How can a nanobody grip a surface where exposed tyrosines and small nonpolar patches lie among charged side chains and open backbone? Covering the greasy parts pays, but stripping water from a polar group costs energy unless a partner replaces it. The target here comes from an IS110 family transposase of Streptococcus pneumoniae. Every structure and every effect on binding below is computed, and none is measured.

Target: MDNQVDLKYYIWRYSHALCGIDVAKNKHDVTALNVSGKTVLKPLTFSNNKAGFELLDLSLRQLNQDYLIALEDTGHYAFNLLNFLHEQGYKVYTY

Starting nanobody: EVKLVESGGGLVQPGGSLRLSCAASGSSSRLFIMGWYRQTPGKQRDLVADILAGGRTNYGDSVKGRFTISRDNTKNTVYLQMNSLKPEDTAVYYCYGLNVRFRRYWGQGTQVTVSS

Backbone model:
Amino acid sequence: MDNQVDLKYYIWRYSHALCGIDVAKNKHDVTALNVSGKTVLKPLTFSNNKAGFELLDLSLRQLNQDYLIALEDTGHYAFNLLNFLHEQGYKVYTY
Amino acid sequence: EVKLVESGGGLVQPGGSLRLSCAASGSSSRLFIMGWYRQTPGKQRDLVADILAGGRTNYGDSVKGRFTISRDNTKNTVYLQMNSLKPEDTAVYYCYGLNVRFRRYWGQGTQVTVSS
């Protein structure tokens, strides 16, 4: 029953395509949806360092979408990623 | 895996109030979105309210001003305060959650009946 809540609702409501980052200590996973709510970046693992952040940035820029990036602020594990995302000008929702 | 457990449904007279609760278990991280849908027989589930982990809320048009959604992130629990209940609010109310990977979770539902 995965279609009772339409992900396009959240895209339409927040006027952005959605990108979710699952934060961990040494690596993070990213999932991205297009404006139709379809997954266009399947879970991609990137390292919690500058090289990993640059891989993320390249991958997102190639999707040519205006993303809202959501992630949990886990403190130390998320700190460098959040700084990078802000420096690159992404719209970020932390929780 | 995440499990959602609702409570607080029941029978109430028109104009009355109920408070629904839904606790998420099996997750060490907070759900990105939690909320409530409701369903009457023969119809699809309708959005009642949702709330982001950061507190931003949204309501269905038919419940604005009467229902209030709130969230306790330390308990990973969402609440729905339902005031000024009407017979048309009679439905099964389902808790739902959405994690940051866009996976959806549903509760088993709790019956709310508004009747004289």
């Amino acid at each position: 029953m995965d279609n009772q809540v339409d992900l396009k609702y959240y895209i339409w409501r927040y006027s952005h395509a959605l990108c979710g980052i699952d934060v961990a200590k040494n690596k993070h996973d990213v999932t991205a949806l297009n404006v139709s709510g379809k997954t266009v970046l399947k879970p991609l693992t990137f390292s919690n360092n500058k090289a990993g952040f640059e891989l993320l940035d390249l991958s997102l820029r190639q999707l040519n979408q205006d993303y809202l990036i959501a992630l949990e602020d886990t403190g130390h594990y998320a700190f460098n990623l959040l700084n990078f995302l802000h420096e690159q000008g992404y719209k970020v929702y932390t929780y | 895996e995440v499990k959602l457990v609702e409570s607080g449904g029941g029978l109430v007279q028109p104009g009355g109030s109920l408070r629904l609760s839904c606790a998420a278990s099996g997750s060490s991280s907070r759900l990105f979105i939690m909320g409530w849908y409701r369903q009457t027989p023969g119809k699809q589930r309708d959005l009642v309210a949702d709330i982001l982990a950061g507190g931003r809320t949204n309501y269905g048009d038919s419940v604005k001003g009467r229902f209030t959604i709130s969230r306790d992130n330390t308990k990973n629990t969402v609440y729905l305060q339902m005031n000024s209940l009407k017979p048309e609010d009679t439905a099964v109310y389902y808790c739902y959650g959405l994690n940051v990977r866009f996976r959806r979770y549903w509760g088993q539902g709790t019956q709310v009946t508004v009747s004289s």

Residues are numbered sequentially along each chain, not by an antibody scheme. Every swap is in the binder, and each candidate is built on, and compared with, the best design so far.

Problem. In CDR2, G54 hydrogen-bonds through its backbone to the target's Y93. What does G54D do?

Solution. The modelled interaction gets stronger, and D54 is carried forward. It packs against Y93, replacing both the hydrogen bond and binder L52's contact with that ring. A short side chain may cover the tyrosine usefully while its charge stays wet.

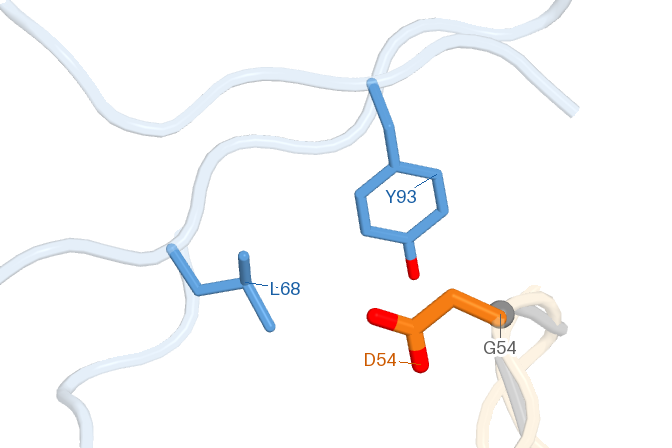
G54D beside target L68 and Y93, with the old side chain gray, the new one orange and target residues blue. These views use one predicted model apiece and draw its polar contacts as dashes; only those that persist from model to model count as bonds in the text.

Problem. L98, in CDR3, only grazes the target's Y10. How does L98V fare?

Solution. Predicted affinity is lower, so leucine stays. Valine just brushes target L7. Such faint contacts explain little, though leucine may fit the local space better.

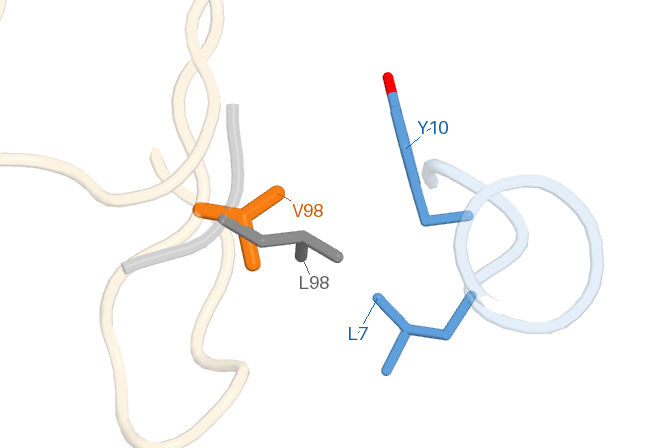
L98V with target L7 and Y10.

Problem. R101, in CDR3, packs against the target's D22 and D29 and forms salt bridges with both. What follows from R101H?

Solution. The modelled interaction gets far weaker, and the swap is dropped. No reliable pose emerges. Perhaps a short, stiff ring cannot follow the surface as a long, flexible chain does.

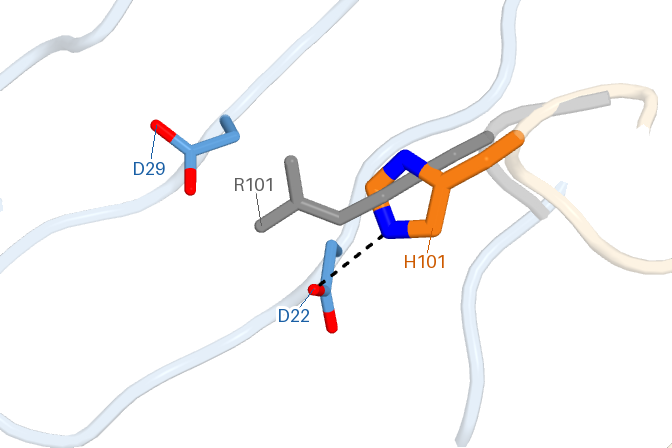
R101H with target D22 and D29.

Problem. Binder D54 rests against the target's Y93. What happens with D54M?

Solution. Predicted affinity is much lower, and aspartate remains. The complex cannot be modelled with confidence, so the cause is uncertain, but this spot may prefer a short polar group to a long greasy one.

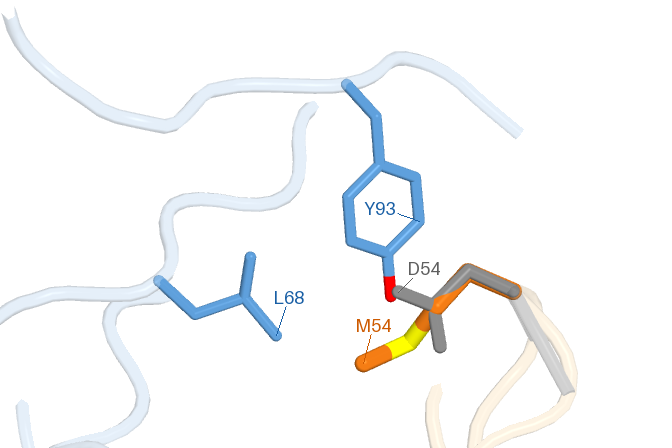
D54M laid onto the earlier design's pose, with target L68 and Y93.

Problem. N58, in CDR2, lies against the target's R13 and Y14. What is the effect of N58T?

Solution. This candidate is set aside, with a far weaker modelled interaction and no trustworthy pose. Threonine branches next to the backbone, which may hinder its reach toward the target helix.

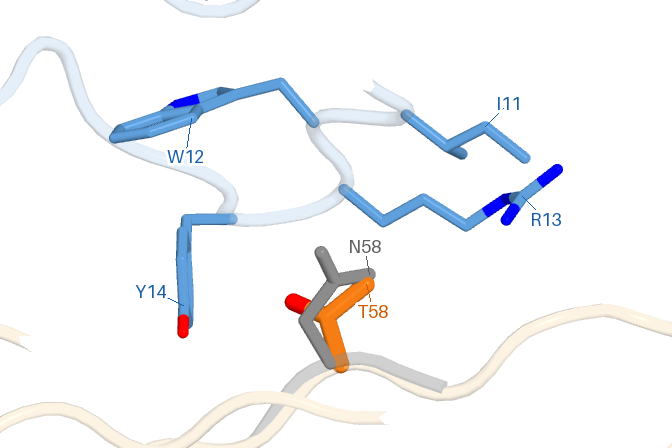
N58T laid onto the earlier design's pose, with target I11, W12, R13 and Y14.

Problem. F102, in CDR3, sits on the target's strand residues L18, T31 and L33. How does F102W compare?

Solution. Predicted affinity is lower, and phenylalanine is kept. Tryptophan retains those contacts, adds target C19 and G20, and hydrogen-bonds to the T31 backbone. The added contacts do not explain the loss, though the larger ring may fit with strain.

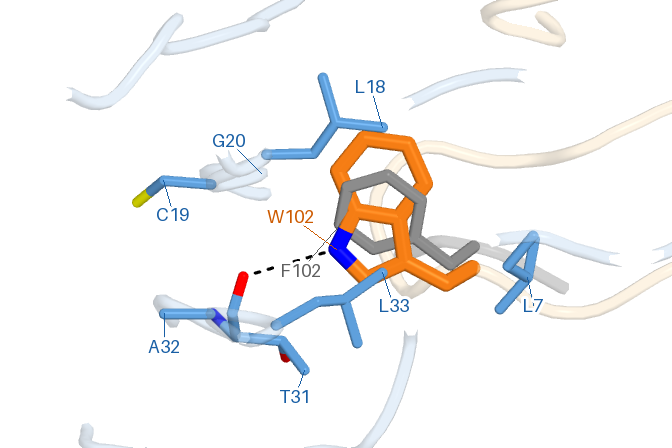
F102W with target L18, C19, G20, T31 and L33.

Problem. R104, in CDR3, makes only glancing contact with the target's V5 and L7. What does R104Y bring?

Solution. The modelled interaction gets weaker, so the swap is discarded. Tyrosine packs on target Q4, V5 and L7 and hydrogen-bonds to the V5 backbone, while binder W106 gains packing and a hydrogen bond at target N3. These gains leave the decline unexplained.

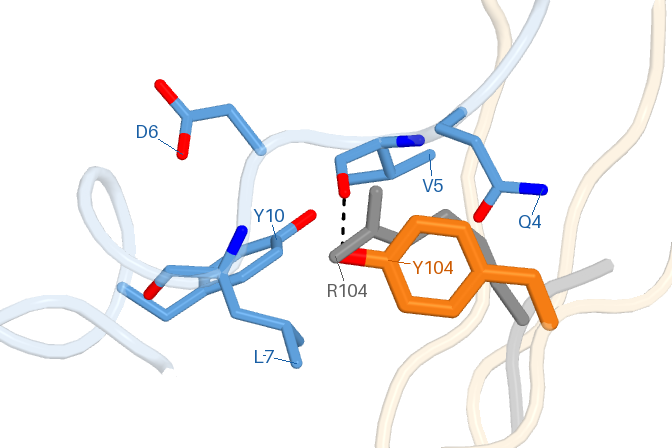
R104Y with target Q4, V5, L7 and Y10.

Problem. L52, in CDR2, leans on the target's Y14. What comes of L52F?

Solution. Leucine stays, because predicted affinity is lower with the ring. Phenylalanine touches target Y10 as well as Y14, but the pose shifts, and binder R30 gains a backbone hydrogen bond to target E72. The extra bulk may push the binder out of a better seat.

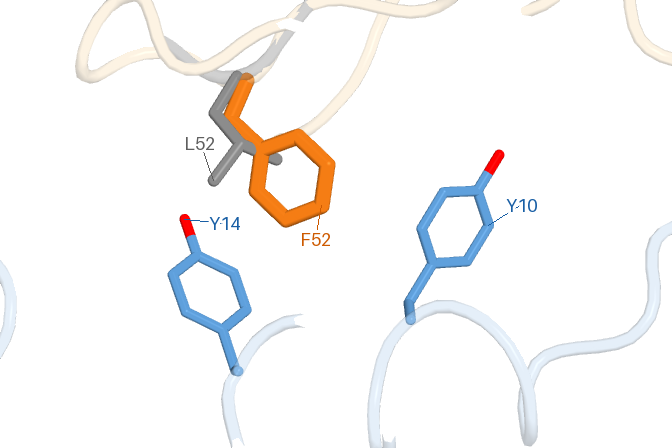
L52F with target Y10 and Y14, the old binder laid onto the new pose.

Problem. V100, in CDR3, covers the target's G20, I21 and D22. What does V100I change?

Solution. Predicted affinity is higher, and I100 joins D54 in the best design so far. Isoleucine holds the same contacts and also reaches target A70, E72 and Y95. Its extra carbon probably fills space over the strands while preserving valine's branched shape.

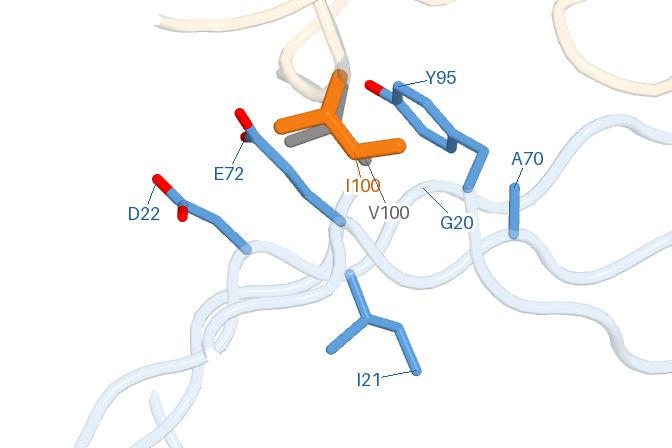
V100I with target G20, I21, D22, A70, E72 and Y95.

Problem. With I100 in place, binder D54 still packs on the target's Y93. What does the reversal D54G do?

Solution. The modelled interaction gets weaker, and D54 is retained. Glycine's backbone bond to Y93 returns, as does binder L52's contact there, and binder F102 picks up target C19. Aspartate's packing, or its less flexible backbone, seems to be worth more.

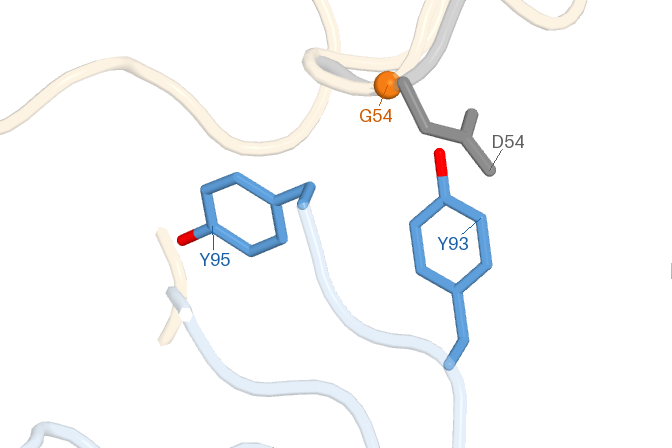
D54G with target Y93 and Y95, the old binder laid onto the new pose.

Problem. In the best design so far, L98 has no steady contact with the target. How does L98E fare?

Solution. Predicted affinity is far lower, no dependable pose is found, and the swap is dropped. A charge may be costly in these largely nonpolar surroundings, even where the original residue touches little.

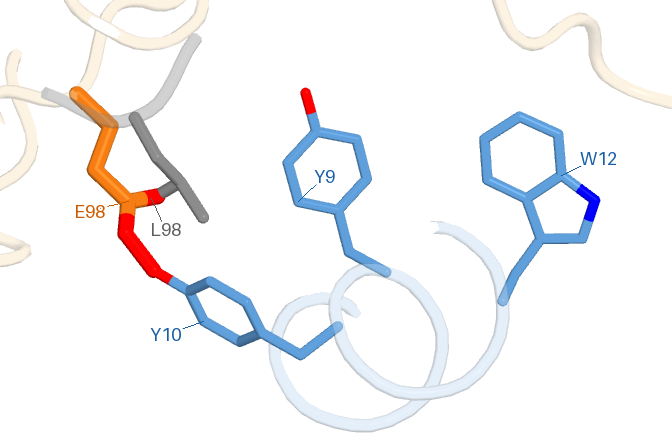
L98E with target Y9, Y10 and W12.

Problem. Binder R104 now skims the target's D2, V5 and Y10. What follows from R104E?

Solution. The modelled interaction gets stronger, and E104 is carried forward. It packs on target N3 and Q4 and hydrogen-bonds to the backbone of Q4 and V5. Elsewhere, binder D50 meets target Y9, and binder R30 and A53 gain backbone bonds to target E72 and Y14, respectively. A carboxylate accepts hydrogen bonds well, which may secure this loop better than arginine or tyrosine can.

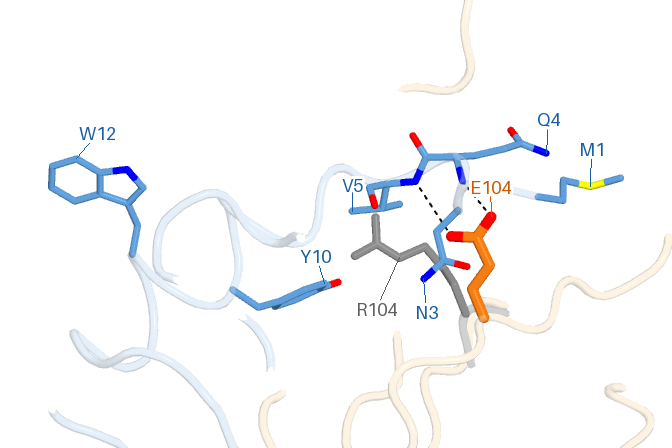
R104E with target N3, Q4, V5 and Y10.

Problem. T57, in CDR2, lightly touches the target's R13. What is the effect of T57Q?

Solution. Predicted affinity is about the same, and threonine stays. Glutamine's contact with R13 is just as faint, suggesting that this side chain contributes little.

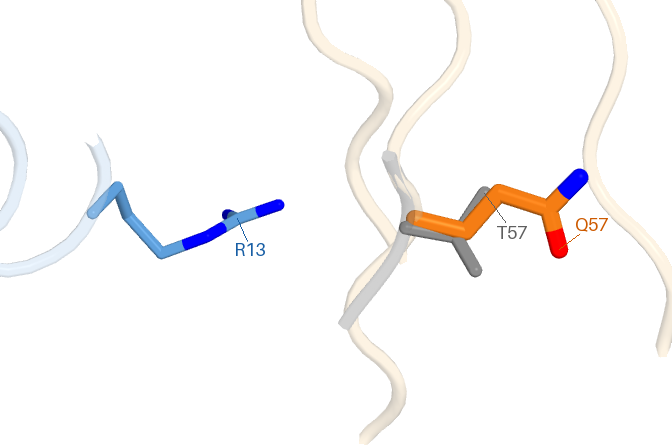
T57Q with target R13.

Problem. Binder L98 now packs against the target's L7 and Y10. What happens with L98W?

Solution. The modelled interaction gets much weaker, so leucine is kept. Tryptophan lies on target V5 and L7, binder D50 moves from target Y9 to Y10, and binder F102 loses a backbone bond to target N3. With valine and glutamate also faring worse, the position seems to need a nonpolar group of leucine's size.

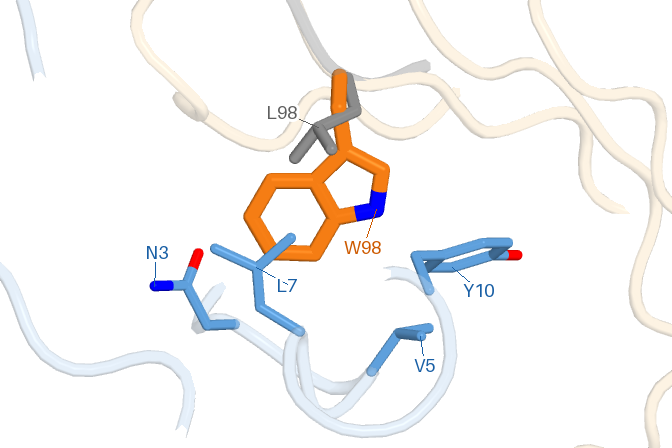
L98W with target N3, V5, L7 and Y10.

Problem. Binder N58 hydrogen-bonds to the target's Y9 and packs on its R13. How does N58K compare?

Solution. The modelled interaction is essentially unchanged, and asparagine remains. Lysine gives up the hydrogen bond but lies along target Y9, W12 and R13, perhaps an even trade. Unlike threonine, both residues are unbranched next to the backbone.

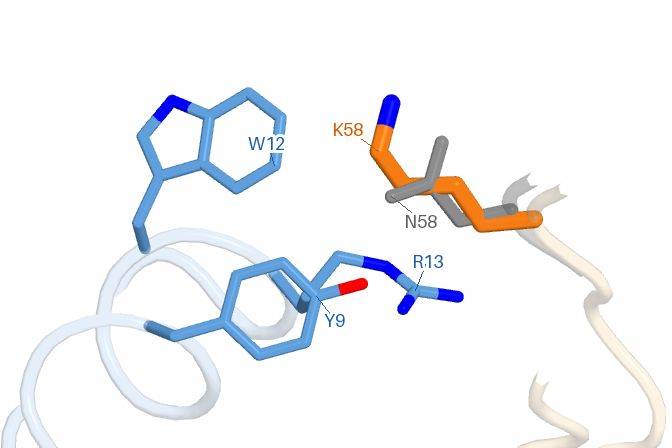
N58K with target Y9, W12 and R13.

Problem. Binder L52 now nestles against the target's Y10, R13 and Y14. What does L52W do?

Solution. Predicted affinity is far lower, and the candidate is dropped. Tryptophan touches target Y10, Y14 and Y93. Among other changes, binder D54 gains a hydrogen bond to Y93, but binder F32 moves from Y14 to Y93 and binder R30 loses backbone bonds to target E72 and Y95. As with phenylalanine, bulk probably unsettles the neighboring contacts.

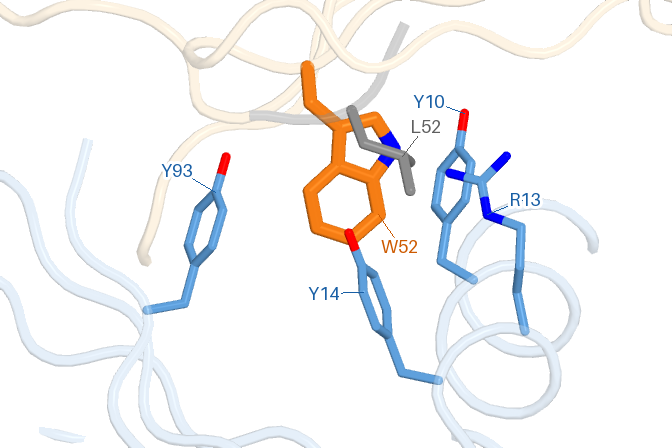
L52W with target Y10, R13, Y14 and Y93.

Problem. Binder R101 still packs on and forms salt bridges with the target's D22 and D29. What comes of R101M?

Solution. Predicted affinity is higher, and M101 is adopted. Methionine keeps the packing and extends it to target V30, T31 and P43. The salt bridges go, along with backbone bonds from binder R30 to target Y95 and binder A53 to target Y93. Exposed salt bridges often repay little of the cost of shedding water, so broader packing may outweigh them. Methionine also has the flexibility that histidine lacks.

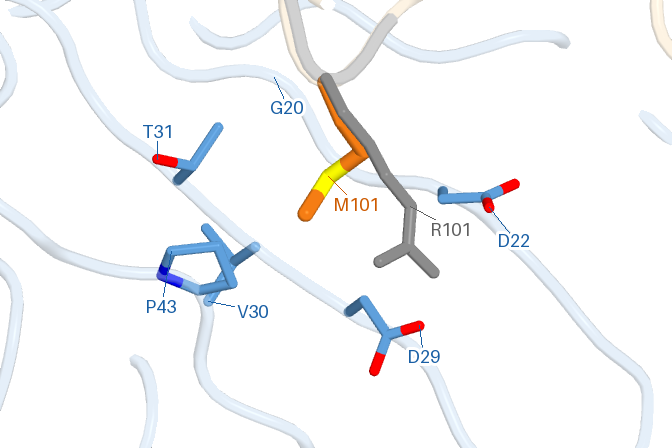
R101M with target D22, D29, V30, T31 and P43.

The best design overall carries G54D, V100I, R101M and R104E. Its predicted affinity is far higher than the starting design's, and its interface is modelled with confidence.

Final nanobody: EVKLVESGGGLVQPGGSLRLSCAASGSSSRLFIMGWYRQTPGKQRDLVADILADGRTNYGDSVKGRFTISRDNTKNTVYLQMNSLKPEDTAVYYCYGLNIMFREYWGQGTQVTVSS

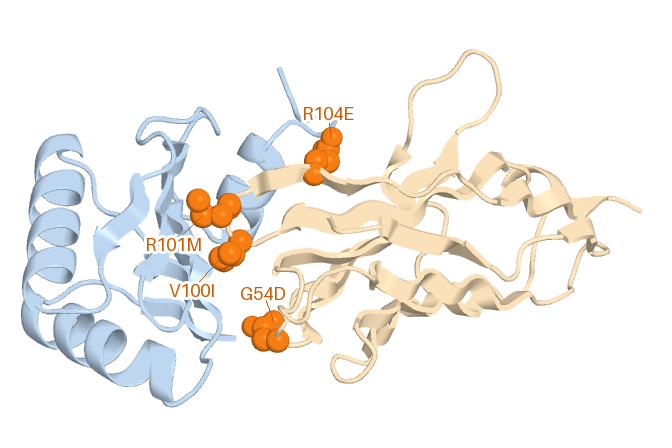
The whole final complex, with the target pale blue, the binder pale orange and the side chains that differ from the start as orange spheres.

For this target, the predictions favor well-fitted nonpolar side chains in the binder's CDR3: isoleucine at 100, flexible methionine at 101 and phenylalanine at 102 over the target's strands, with leucine at 98 beside its helix. They favor glutamate at 104 for the target's N-terminal backbone. In CDR2, they favor leucine at 52, aspartate at 54 against target Y93, and asparagine or lysine at 58, while 57 accepts threonine or glutamine.

Binder R30, F32 and D50 also carry the modelled interface, though no swap tests them. R30 pairs with target E72, D50 pairs with target R13, and F32 packs among the target's tyrosines.

The predictions disfavor larger rings at binder positions 52, 98 and 102, valine or glutamate at 98, glycine or methionine at 54, threonine at 58, histidine at 101 and tyrosine at 104. Throughout, they reward a side chain's fit more consistently than added contacts or paired charges.